A binder for this site had to cover exposed hydrophobic side chains while accommodating the polar and charged groups among them. The target was TsaB from Candidatus Kuenenbacteria, the type 1 dimerization subunit of the tRNA (adenosine(37)-N6)-threonylcarbamoyltransferase complex. Its helices and loops presented phenylalanine, leucine and methionine alongside threonine, asparagine and arginine, whose polar groups are costly to bury without a partner.

Target sequence, possibly one domain of the protein: MILFINTASSENITLALLDGKGEILVKKKIAAKYKQSEKLLVGIDRLMGGRKNLKKLIGIIAVKGPGSFTALRIGITTANTMAFGLRIPVVGVTDGLLEKLIKEGVSNLKKAKVGNYVMPEYGAEPNITTKKQ

Starting minibinder, 92 residues: MSKAKSEALKFIIHEGAIPLAMSPPLPEEEMKKKAKEIMKKDAKKLGLDDDDITEEDVEKMMKLAKELREEKKKSKDGLDFVKKFHKILFKL

The two are predicted to dock like this:
Amino acid sequence: MILFINTASSENITLALLDGKGEILVKKKIAAKYKQSEKLLVGIDRLMGGRKNLKKLIGIIAVKGPGSFTALRIGITTANTMAFGLRIPVVGVTDGLLEKLIKEGVSNLKKAKVGNYVMPEYGAEPNITTKKQ
Amino acid sequence: MSKAKSEALKFIIHEGAIPLAMSPPLPEEEMKKKAKEIMKKDAKKLGLDDDDITEEDVEKMMKLAKELREEKKKSKDGLDFVKKFHKILFKL
């Protein structure tokens, strides 16, 4: 199984479990205007089925941008930390259509090494826009 | 310091600690040098200057990397590890 995490939006979290081919097994969209980090963990815990699915994970796909830096940080940090703890690969994908993101992510996982980590997209600022604060 | 810069520094500290924790144990001065290299590289990606990074920030990353190593030894699974670490990182 592959875990997909998209927190690029400050309004919503998208989670999915995929098979090894990238077919969607379960998809969840969580409204996350408030308590984004807590809602992300609860959503992942539910997808893990009390950790039943956790042992079946072979990789993680995280959206790395573009998007709100604060929201992206939550998803990226969680994905990197999980991959570290589970000793599985993690890859980043750029926000776009879900099917394209999944296809790119699954392809990237085939090349990935354990120990790599996801970083945000080039030129992203620590807010939702690139405007100067 | 702006809120945006503060968020970027927190991100750099958190994410840089991961590759630092994955590397073989290093003498303190070599670990600090590697931590500074990681922070400078990541700062450029996020639009920060090298001058935005303090010695205290480097020491925070090093401390976090040591904690990651210890918690990984103790944790039952990756989700237990993430839950424990997530509370520390996002309650700041």

The binder engaged mainly through two helices. On helix 1, its Phe11 lay against target Phe69, Arg73, Ile76, Met119 and Pro120, and its Glu15 hydrogen-bonded to target Thr77 and Asn80. On helix 4, its Leu79, Phe81, Val82, His86 and Phe90 formed another strip of contact.

All structures and binding effects described here were computed, and none was measured. Each mutant was made from, and compared with, the best design up to that point, called the template.

## Mutant 1: F85E/F90H

F85E/F90H ranked about the same as the starting design. Binder Phe90 had rested against target Ser37, Arg73, Ile74 and Thr77, whereas histidine only grazed Ser37. Binder Glu85 made fuller contact with target Thr81 than phenylalanine had, which may have offset the loss. Neither change was kept.

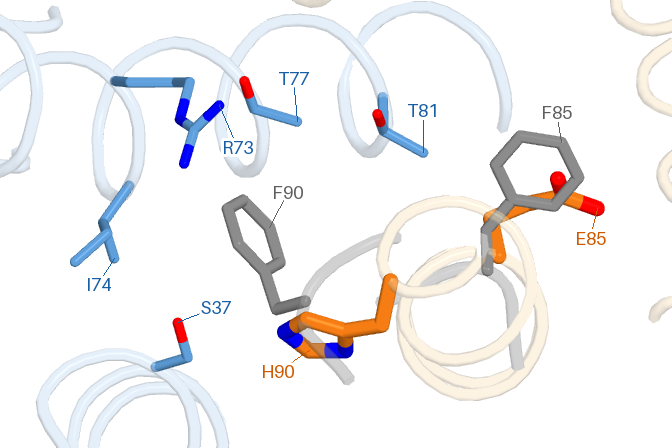
F90H and F85E, with old side chains in gray, new ones in orange, and target Ser37, Arg73, Ile74, Thr77 and Thr81 in blue. The close-ups each come from a single predicted structure, whose polar contacts are dashed; the text follows the consensus of the predictions, so the two can differ.

## Mutant 2: E7Q/L46R/D77F

E7Q/L46R/D77F was computed to be roughly neutral, and the template stayed. The binder gave up the salt bridges from its Glu7 to target Arg73 and from its Asp77 to target Arg51. In return, the new Phe77 reached target Met82, Gly85 and Leu86, and the new Arg46 leaned on target Phe69. Added packing may have balanced the lost charge pairing.

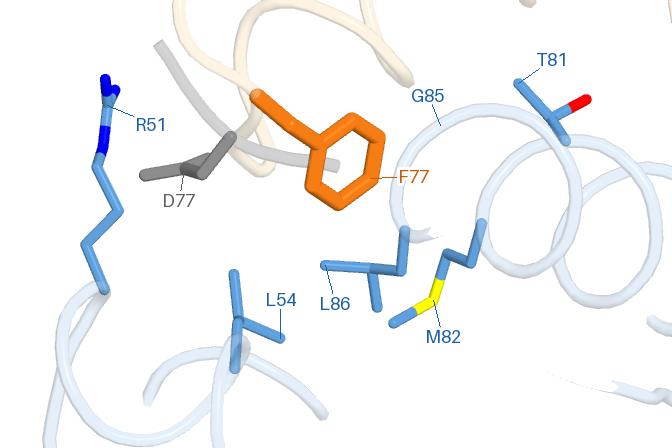
D77F with target Arg51, Leu54, Met82, Gly85 and Leu86.

## Mutant 3: V82F/K83R

V82F/K83R left predicted binding about the same and was not adopted. Binder Phe82 kept valine's contacts with target Thr81 and Met82 and extended to Leu41 and Thr78. Binder Arg83, like lysine, paired with target Asp45 while lying near the positive Arg51. Some packing was lost elsewhere, so the wider reach of the ring may have been only a trade.

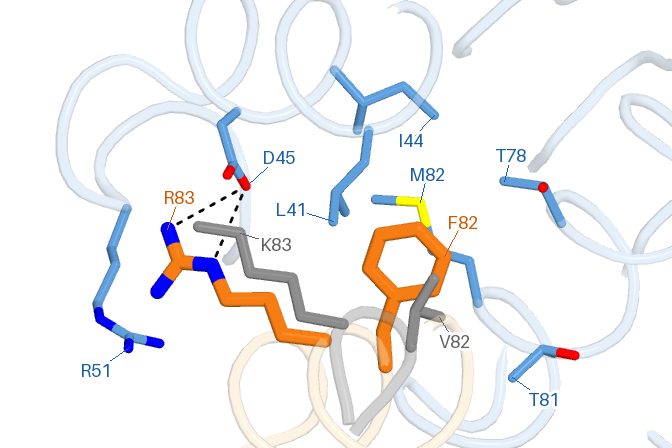
V82F and K83R with target Leu41, Asp45, Arg51, Thr78, Thr81 and Met82.

## Mutant 4: F11E/M22Q/G78P

F11E/M22Q/G78P ranked about level with the template, which was retained. Binder Glu11 lost the ring's contacts with target Phe69 and Ile76 but formed a salt bridge to Arg73, as binder Glu7 lost its own. Binder Gln22 kept methionine's partners, and binder Pro78 settled against target Leu54 and Leu86, which glycine had only brushed. A level result from combined changes can conceal opposing effects.

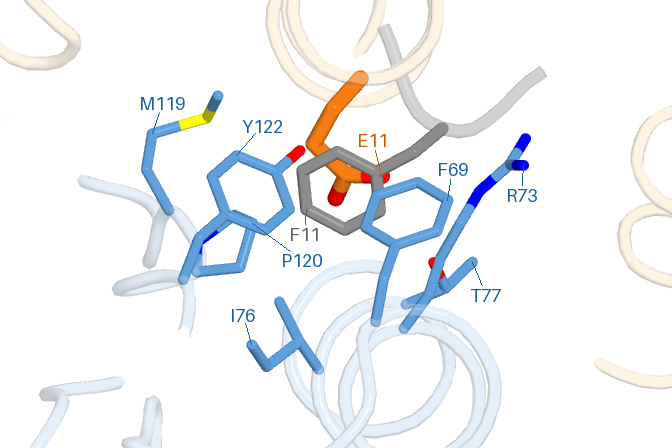
F11E with target Phe69, Arg73, Ile76, Met119 and Pro120.

## Mutant 5: F11W/I18N/D77A

F11W/I18N/D77A was predicted to bind worse and was discarded. The binder could not be placed reliably, so its new contacts were unknown. The changes enlarged the ring that had faced target Phe69 and Ile76, made a side chain beside target Phe84 polar, and removed the charge paired with target Arg51. Any of these could have contributed.

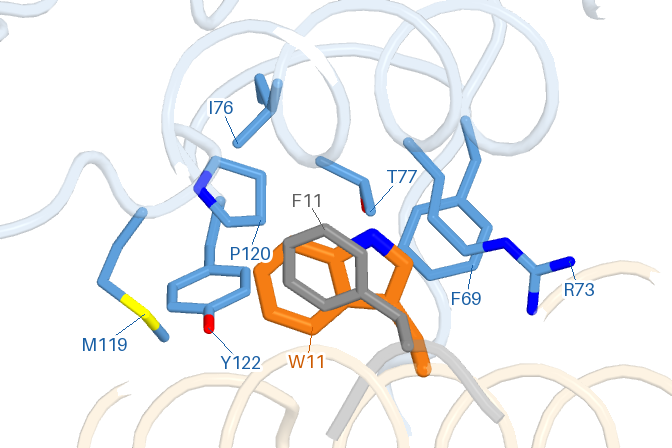
F11W with target Phe69, Arg73, Ile76, Met119 and Pro120.

## Mutant 6: E15Q/F85I

E15Q/F85I was predicted to improve binding and became the template. Binder Gln15 preserved glutamate's hydrogen bonds to target Thr77 and Asn80 and added packing against Asn80 and Tyr117. Binder Ile85 sat against target Thr81, which phenylalanine had scarcely reached. A neutral amide is cheaper to remove from water than a carboxylate, so glutamine plausibly suited these uncharged partners, although the two changes were not tested apart.

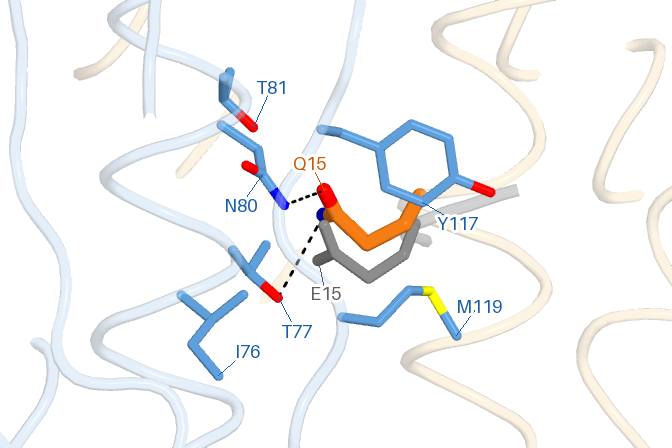
E15Q with target Thr77, Asn80, Tyr117 and Met119.

## Mutant 7: K5N/K83R/L92I

K5N/K83R/L92I made little difference to the ranking and was not kept. Binder Lys83 had touched target Leu41 and paired with Asp45, but arginine held no stable contact here. Binder Ile92 mostly withdrew from target Glu38, and binder Asn5 lost a faint contact with target Ile128. These interactions may have mattered little, or relief from repulsion by target Arg51 may have compensated.

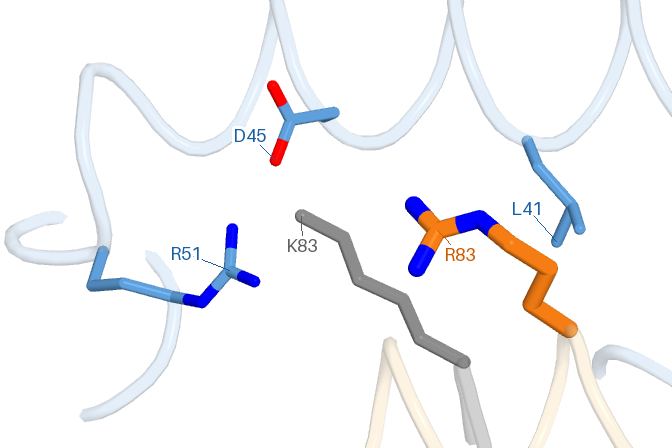
K83R with target Leu41, Asp45 and Arg51.

## Mutant 8: M22Q/L79V/F81I

M22Q/L79V/F81I ranked better, and all three changes were carried forward. Binder Val79 met target Leu54 and Lys55, where leucine had met Asp45, Met48, Arg51 and Leu54. Binder Ile81 retained only target Gly85, releasing Thr81 and Phe84, while binder Gln22 still lay against target Phe84 and Gly115.

The binder also shifted, bringing its Phe11, Gln15 and Asp42 against target Phe69, Met119 and Tyr117, respectively. Smaller side chains on helix 4 may have let the rest of the binder seat more closely.

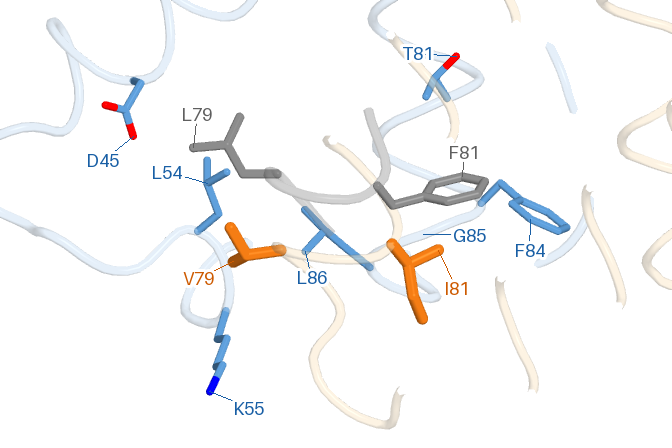
L79V and F81I with target Asp45, Leu54, Lys55, Thr81, Phe84 and Gly85.

## Mutant 9: P19Q/A21G

P19Q/A21G was computed to be unfavorable and was dropped. Binder Pro19 had rested on target Tyr117 and binder Ala21 on target Phe84, but their replacements only skimmed those rings. Binder Asp42 also lost its hydrogen bond to target Tyr117. Poorer coverage of the rings, perhaps with glycine's tendency to loosen a helix, apparently outweighed the contacts gained elsewhere.

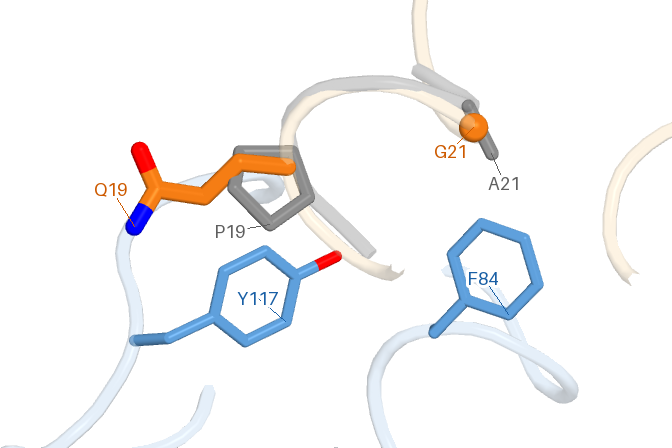
P19Q and A21G with target Phe84 and Tyr117.

## Mutant 10: L68Y/G78N/K83I

L68Y/G78N/K83I was predicted to impair binding, so the template stood. The direct contacts did not explain this: binder Tyr68 still met target Phe84, binder Asn78 lay against target Gly85 and Leu86, and binder Ile83 reached target Arg51. The cost may have arisen elsewhere, since binder Lys72 lost a hydrogen bond to the backbone of target Phe84 and binder Gln15 left target Met119.

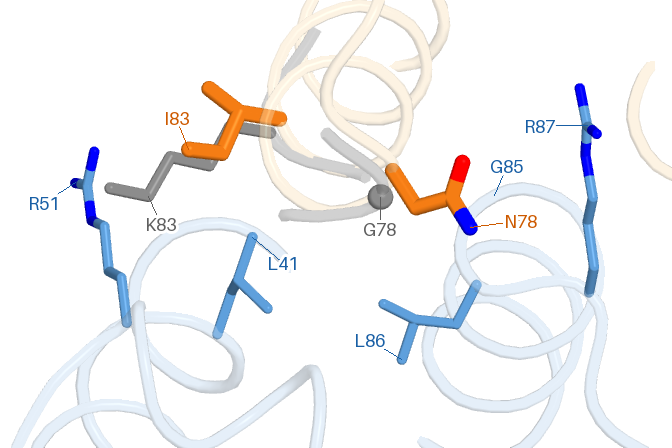
G78N and K83I with target Leu41, Arg51, Gly85, Leu86 and Arg87.

## Mutant 11: I18L/G78P

With I18L/G78P, the design was predicted to bind better and became the template. Binder Leu18 covered target Asn80 and Phe84, as isoleucine had. Binder Pro78 pressed against target Lys55 and Leu86, where glycine had offered little surface. Proline often fits at the start of a helix and may have steadied helix 4. Its share was uncertain, however, since G78P had also been part of the neutral mutant 4.

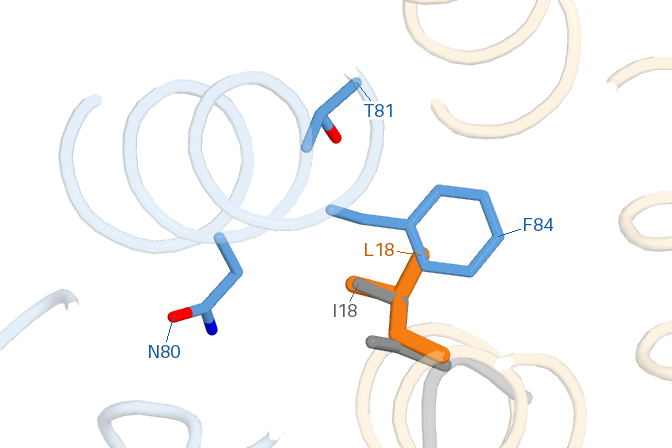
I18L with target Asn80, Thr81 and Phe84.

## Mutant 12: A21G/Q22P

A21G/Q22P ranked far worse and was rejected. Binder Gly21 lost alanine's contact with target Phe84, although binder Pro22 still touched that ring as glutamine had. Packing against target Arg87, Tyr117 and Met119 also thinned. Proline lacks the backbone NH needed for helical hydrogen bonding, so placing it late in helix 1, beside a flexible glycine, may have destabilized that segment.

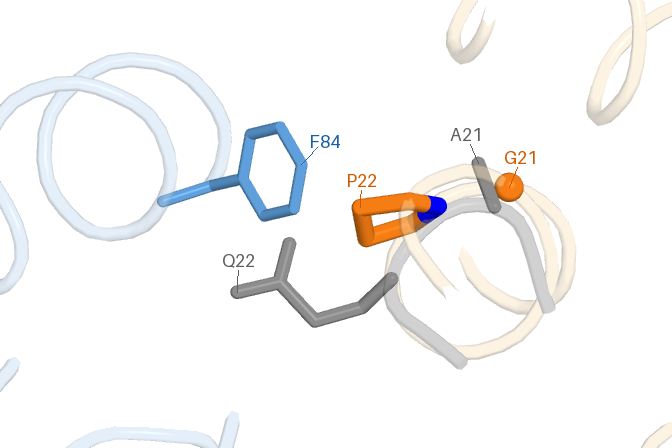
Q22P and A21G with target Phe84, the old binder superimposed on the new pose.

## Mutant 13: F11E/H14K/I53V

F11E/H14K/I53V was predicted to bind worse and was set aside. Binder Glu11 kept target Phe69, Arg73 and Pro120 but lost Ile76 and Met119, with no salt bridge in return. Binder Lys14 put a positive charge near target Arg73, while binder position 53 had no lasting contact before or after. Lost hydrophobic packing and charge repulsion were both plausible causes.

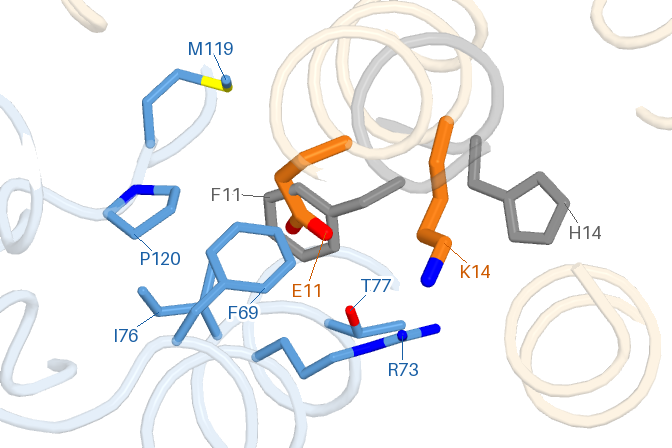
F11E and H14K with target Phe69, Arg73, Ile76, Met119 and Pro120.

## Mutant 14: K5G/L89M

K5G/L89M was computed to be about neutral, leaving the template in place. Binder Met89 lay against target Thr77 just as leucine had, and binder Gly5 gave up only a glancing contact with target Ile128. The result was consistent with a conservative hydrophobic swap and the removal of a peripheral side chain.

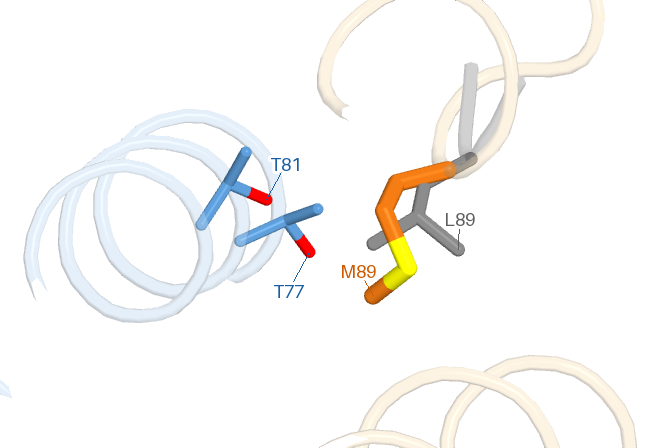
L89M with target Thr77 and Thr81.

## Mutant 15: A4R/A8F/F90M

A4R/A8F/F90M was computed to be favorable and was adopted as the template. Both alanines had hardly reached the target. Now binder Arg4 formed a salt bridge with target Glu125 and lay along Ile128, while binder Phe8 met target Phe69, Tyr122 and Ile128. Binder Met90 preserved the contacts with target Ser37, Ile74 and Thr77.

The larger interface on helix 1 was a likely source of the gain, which came even though binder Glu7 lost its salt bridge to target Arg73. No change was tested alone.

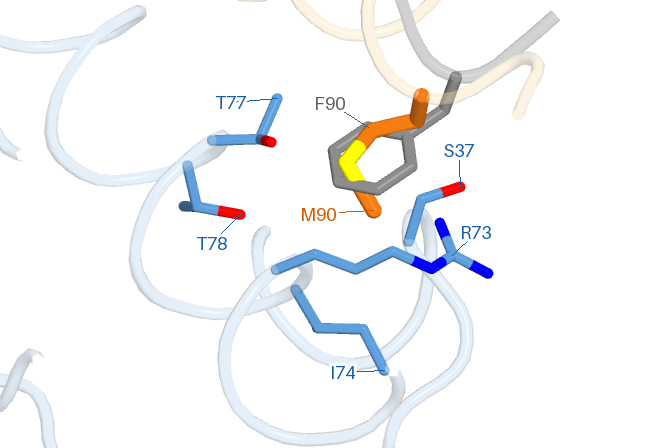
F90M with target Ser37, Arg73, Ile74, Thr77 and Thr78.

## Mutant 16: K10E/A21I

K10E/A21I ranked about even with the template and was not carried forward. Binder position 10 had no persistent target contact with either charge, and binder Ile21 touched target Phe84 as alanine had. Other contacts shifted in both directions. Position 21 thus seemed to tolerate a larger hydrophobic group without evident benefit.

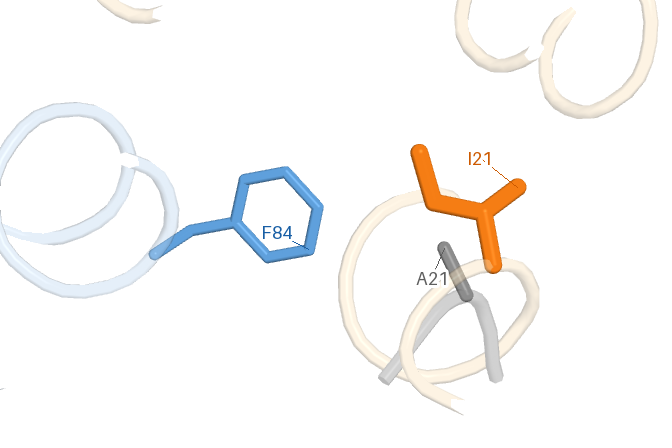
A21I with target Phe84.

## Mutant 17: F11E/P19K/M90L

F11E/P19K/M90L was predicted to bind far worse and was discarded. Binder Glu11 gained a salt bridge to target Arg73 but lost packing against Arg73, Ile76 and Met119. Binder Leu90 lost target Ile74, while binder Lys19 stayed on target Tyr117. The unchanged binder Gln15 also lost its hydrogen bonds to target Thr77 and Asn80, suggesting that the combination disturbed how helix 1 sat.

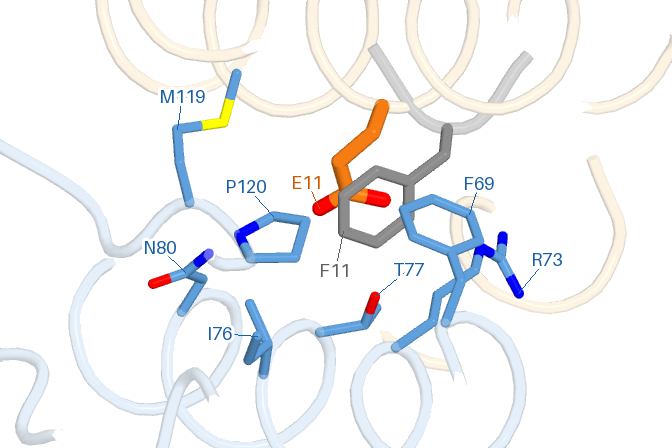
F11E with target Phe69, Arg73, Ile76, Thr77, Asn80 and Met119.

## Mutant 18: K10E/F11E/A21I

K10E/F11E/A21I ranked worse, and the template remained. It differed from the neutral mutant 16 only by F11E, which isolated that change as unfavorable in this background. Binder Glu10 and Ile21 behaved as before, while binder Glu11 kept target Phe69, Met119 and Pro120 but lost Arg73 and Ile76.

A carboxylate probably suited this largely nonpolar patch less well than a ring. In mutant 4, the salt bridge, the accompanying changes or the earlier template may have masked that cost.

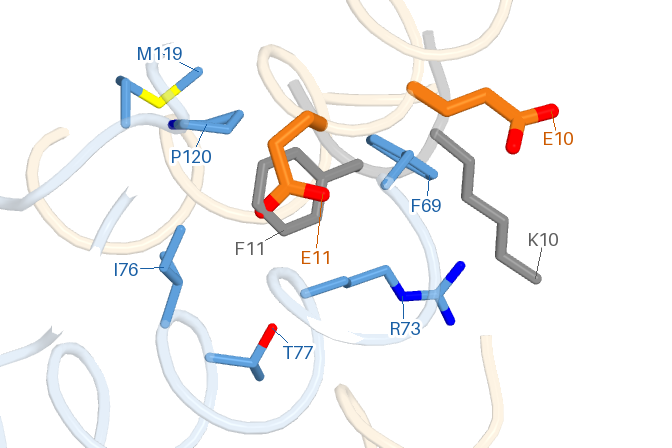
F11E and K10E with target Phe69, Arg73, Ile76, Met119 and Pro120.

## Mutant 19: F8A/P19K/H86L

F8A/P19K/H86L was predicted to impair binding and was not kept. Binder Ala8 retained target Phe69 but no longer reached Tyr122 or Ile128. Binder Leu86 preserved much of histidine's packing but lost target Ser37 and the hydrogen bond to Thr78. Binder Lys19 still touched target Tyr117, though binder Asp42 let go of that residue. The penalty could not be assigned to a single change.

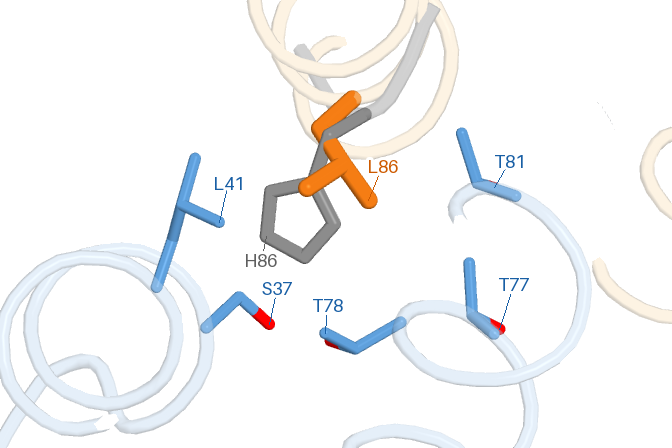
H86L with target Ser37, Leu41, Thr77, Thr78 and Thr81.

## The final design

The best design was mutant 15, which ranked far better than the start. It carried A4R/A8F/E15Q/I18L/M22Q/G78P/L79V/F81I/F85I/F90M, accumulated through mutants 6, 8, 11 and 15, and its interface was predicted with confidence.

Final sequence: MSKRKSEFLKFIIHQGALPLAQSPPLPEEEMKKKAKEIMKKDAKKLGLDDDDITEEDVEKMMKLAKELREEKKKSKDPVDIVKKIHKILMKL

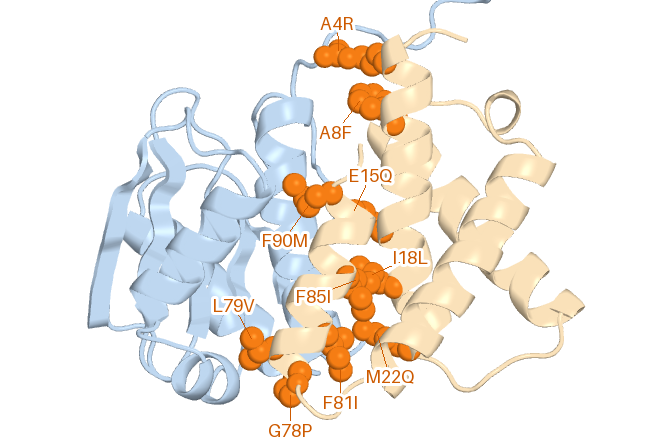
The whole final complex, with the target in pale blue, the binder in pale orange, and side chains that differ from the start as orange spheres.

## What the predictions favored

On binder helix 1, the predictions favored phenylalanine at positions 8 and 11, covering the patch formed by target Phe69, Ile76, Met119, Pro120, Tyr122 and Ile128. The evidence was most direct for Phe11, since the other preferences came from grouped changes. Those included arginine at binder position 4 for target Glu125 and a neutral hydrogen-bonding amide at binder position 15 for target Thr77 and Asn80. Nonpolar residues at binder positions 18, 19 and 21 covered target Phe84 and Tyr117, supported by a hydrogen bond to the tyrosine from binder Asp42 on helix 2.

On binder helix 4, the favored pattern was proline at 78 and compact aliphatic side chains at 79, 81 and 85, with the nearby Asp77 and Asp80 pairing with target Arg51. Binder positions 82 and 90 supplied hydrophobic packing but tolerated some variation, and binder His86 combined packing with a hydrogen bond to target Thr78.

The predictions argued against glutamate at binder position 11 in the later templates, even when it formed a salt bridge. They also disfavored combinations that put glycine at binder position 21 or proline at 22, replaced binder Pro19, added positive charge beside target Arg73, or removed the hydrogen bonds to target Thr77, Thr78 or Asn80. Overall, they favored covering the target's nonpolar patches from intact helices while keeping partners for the polar groups between them.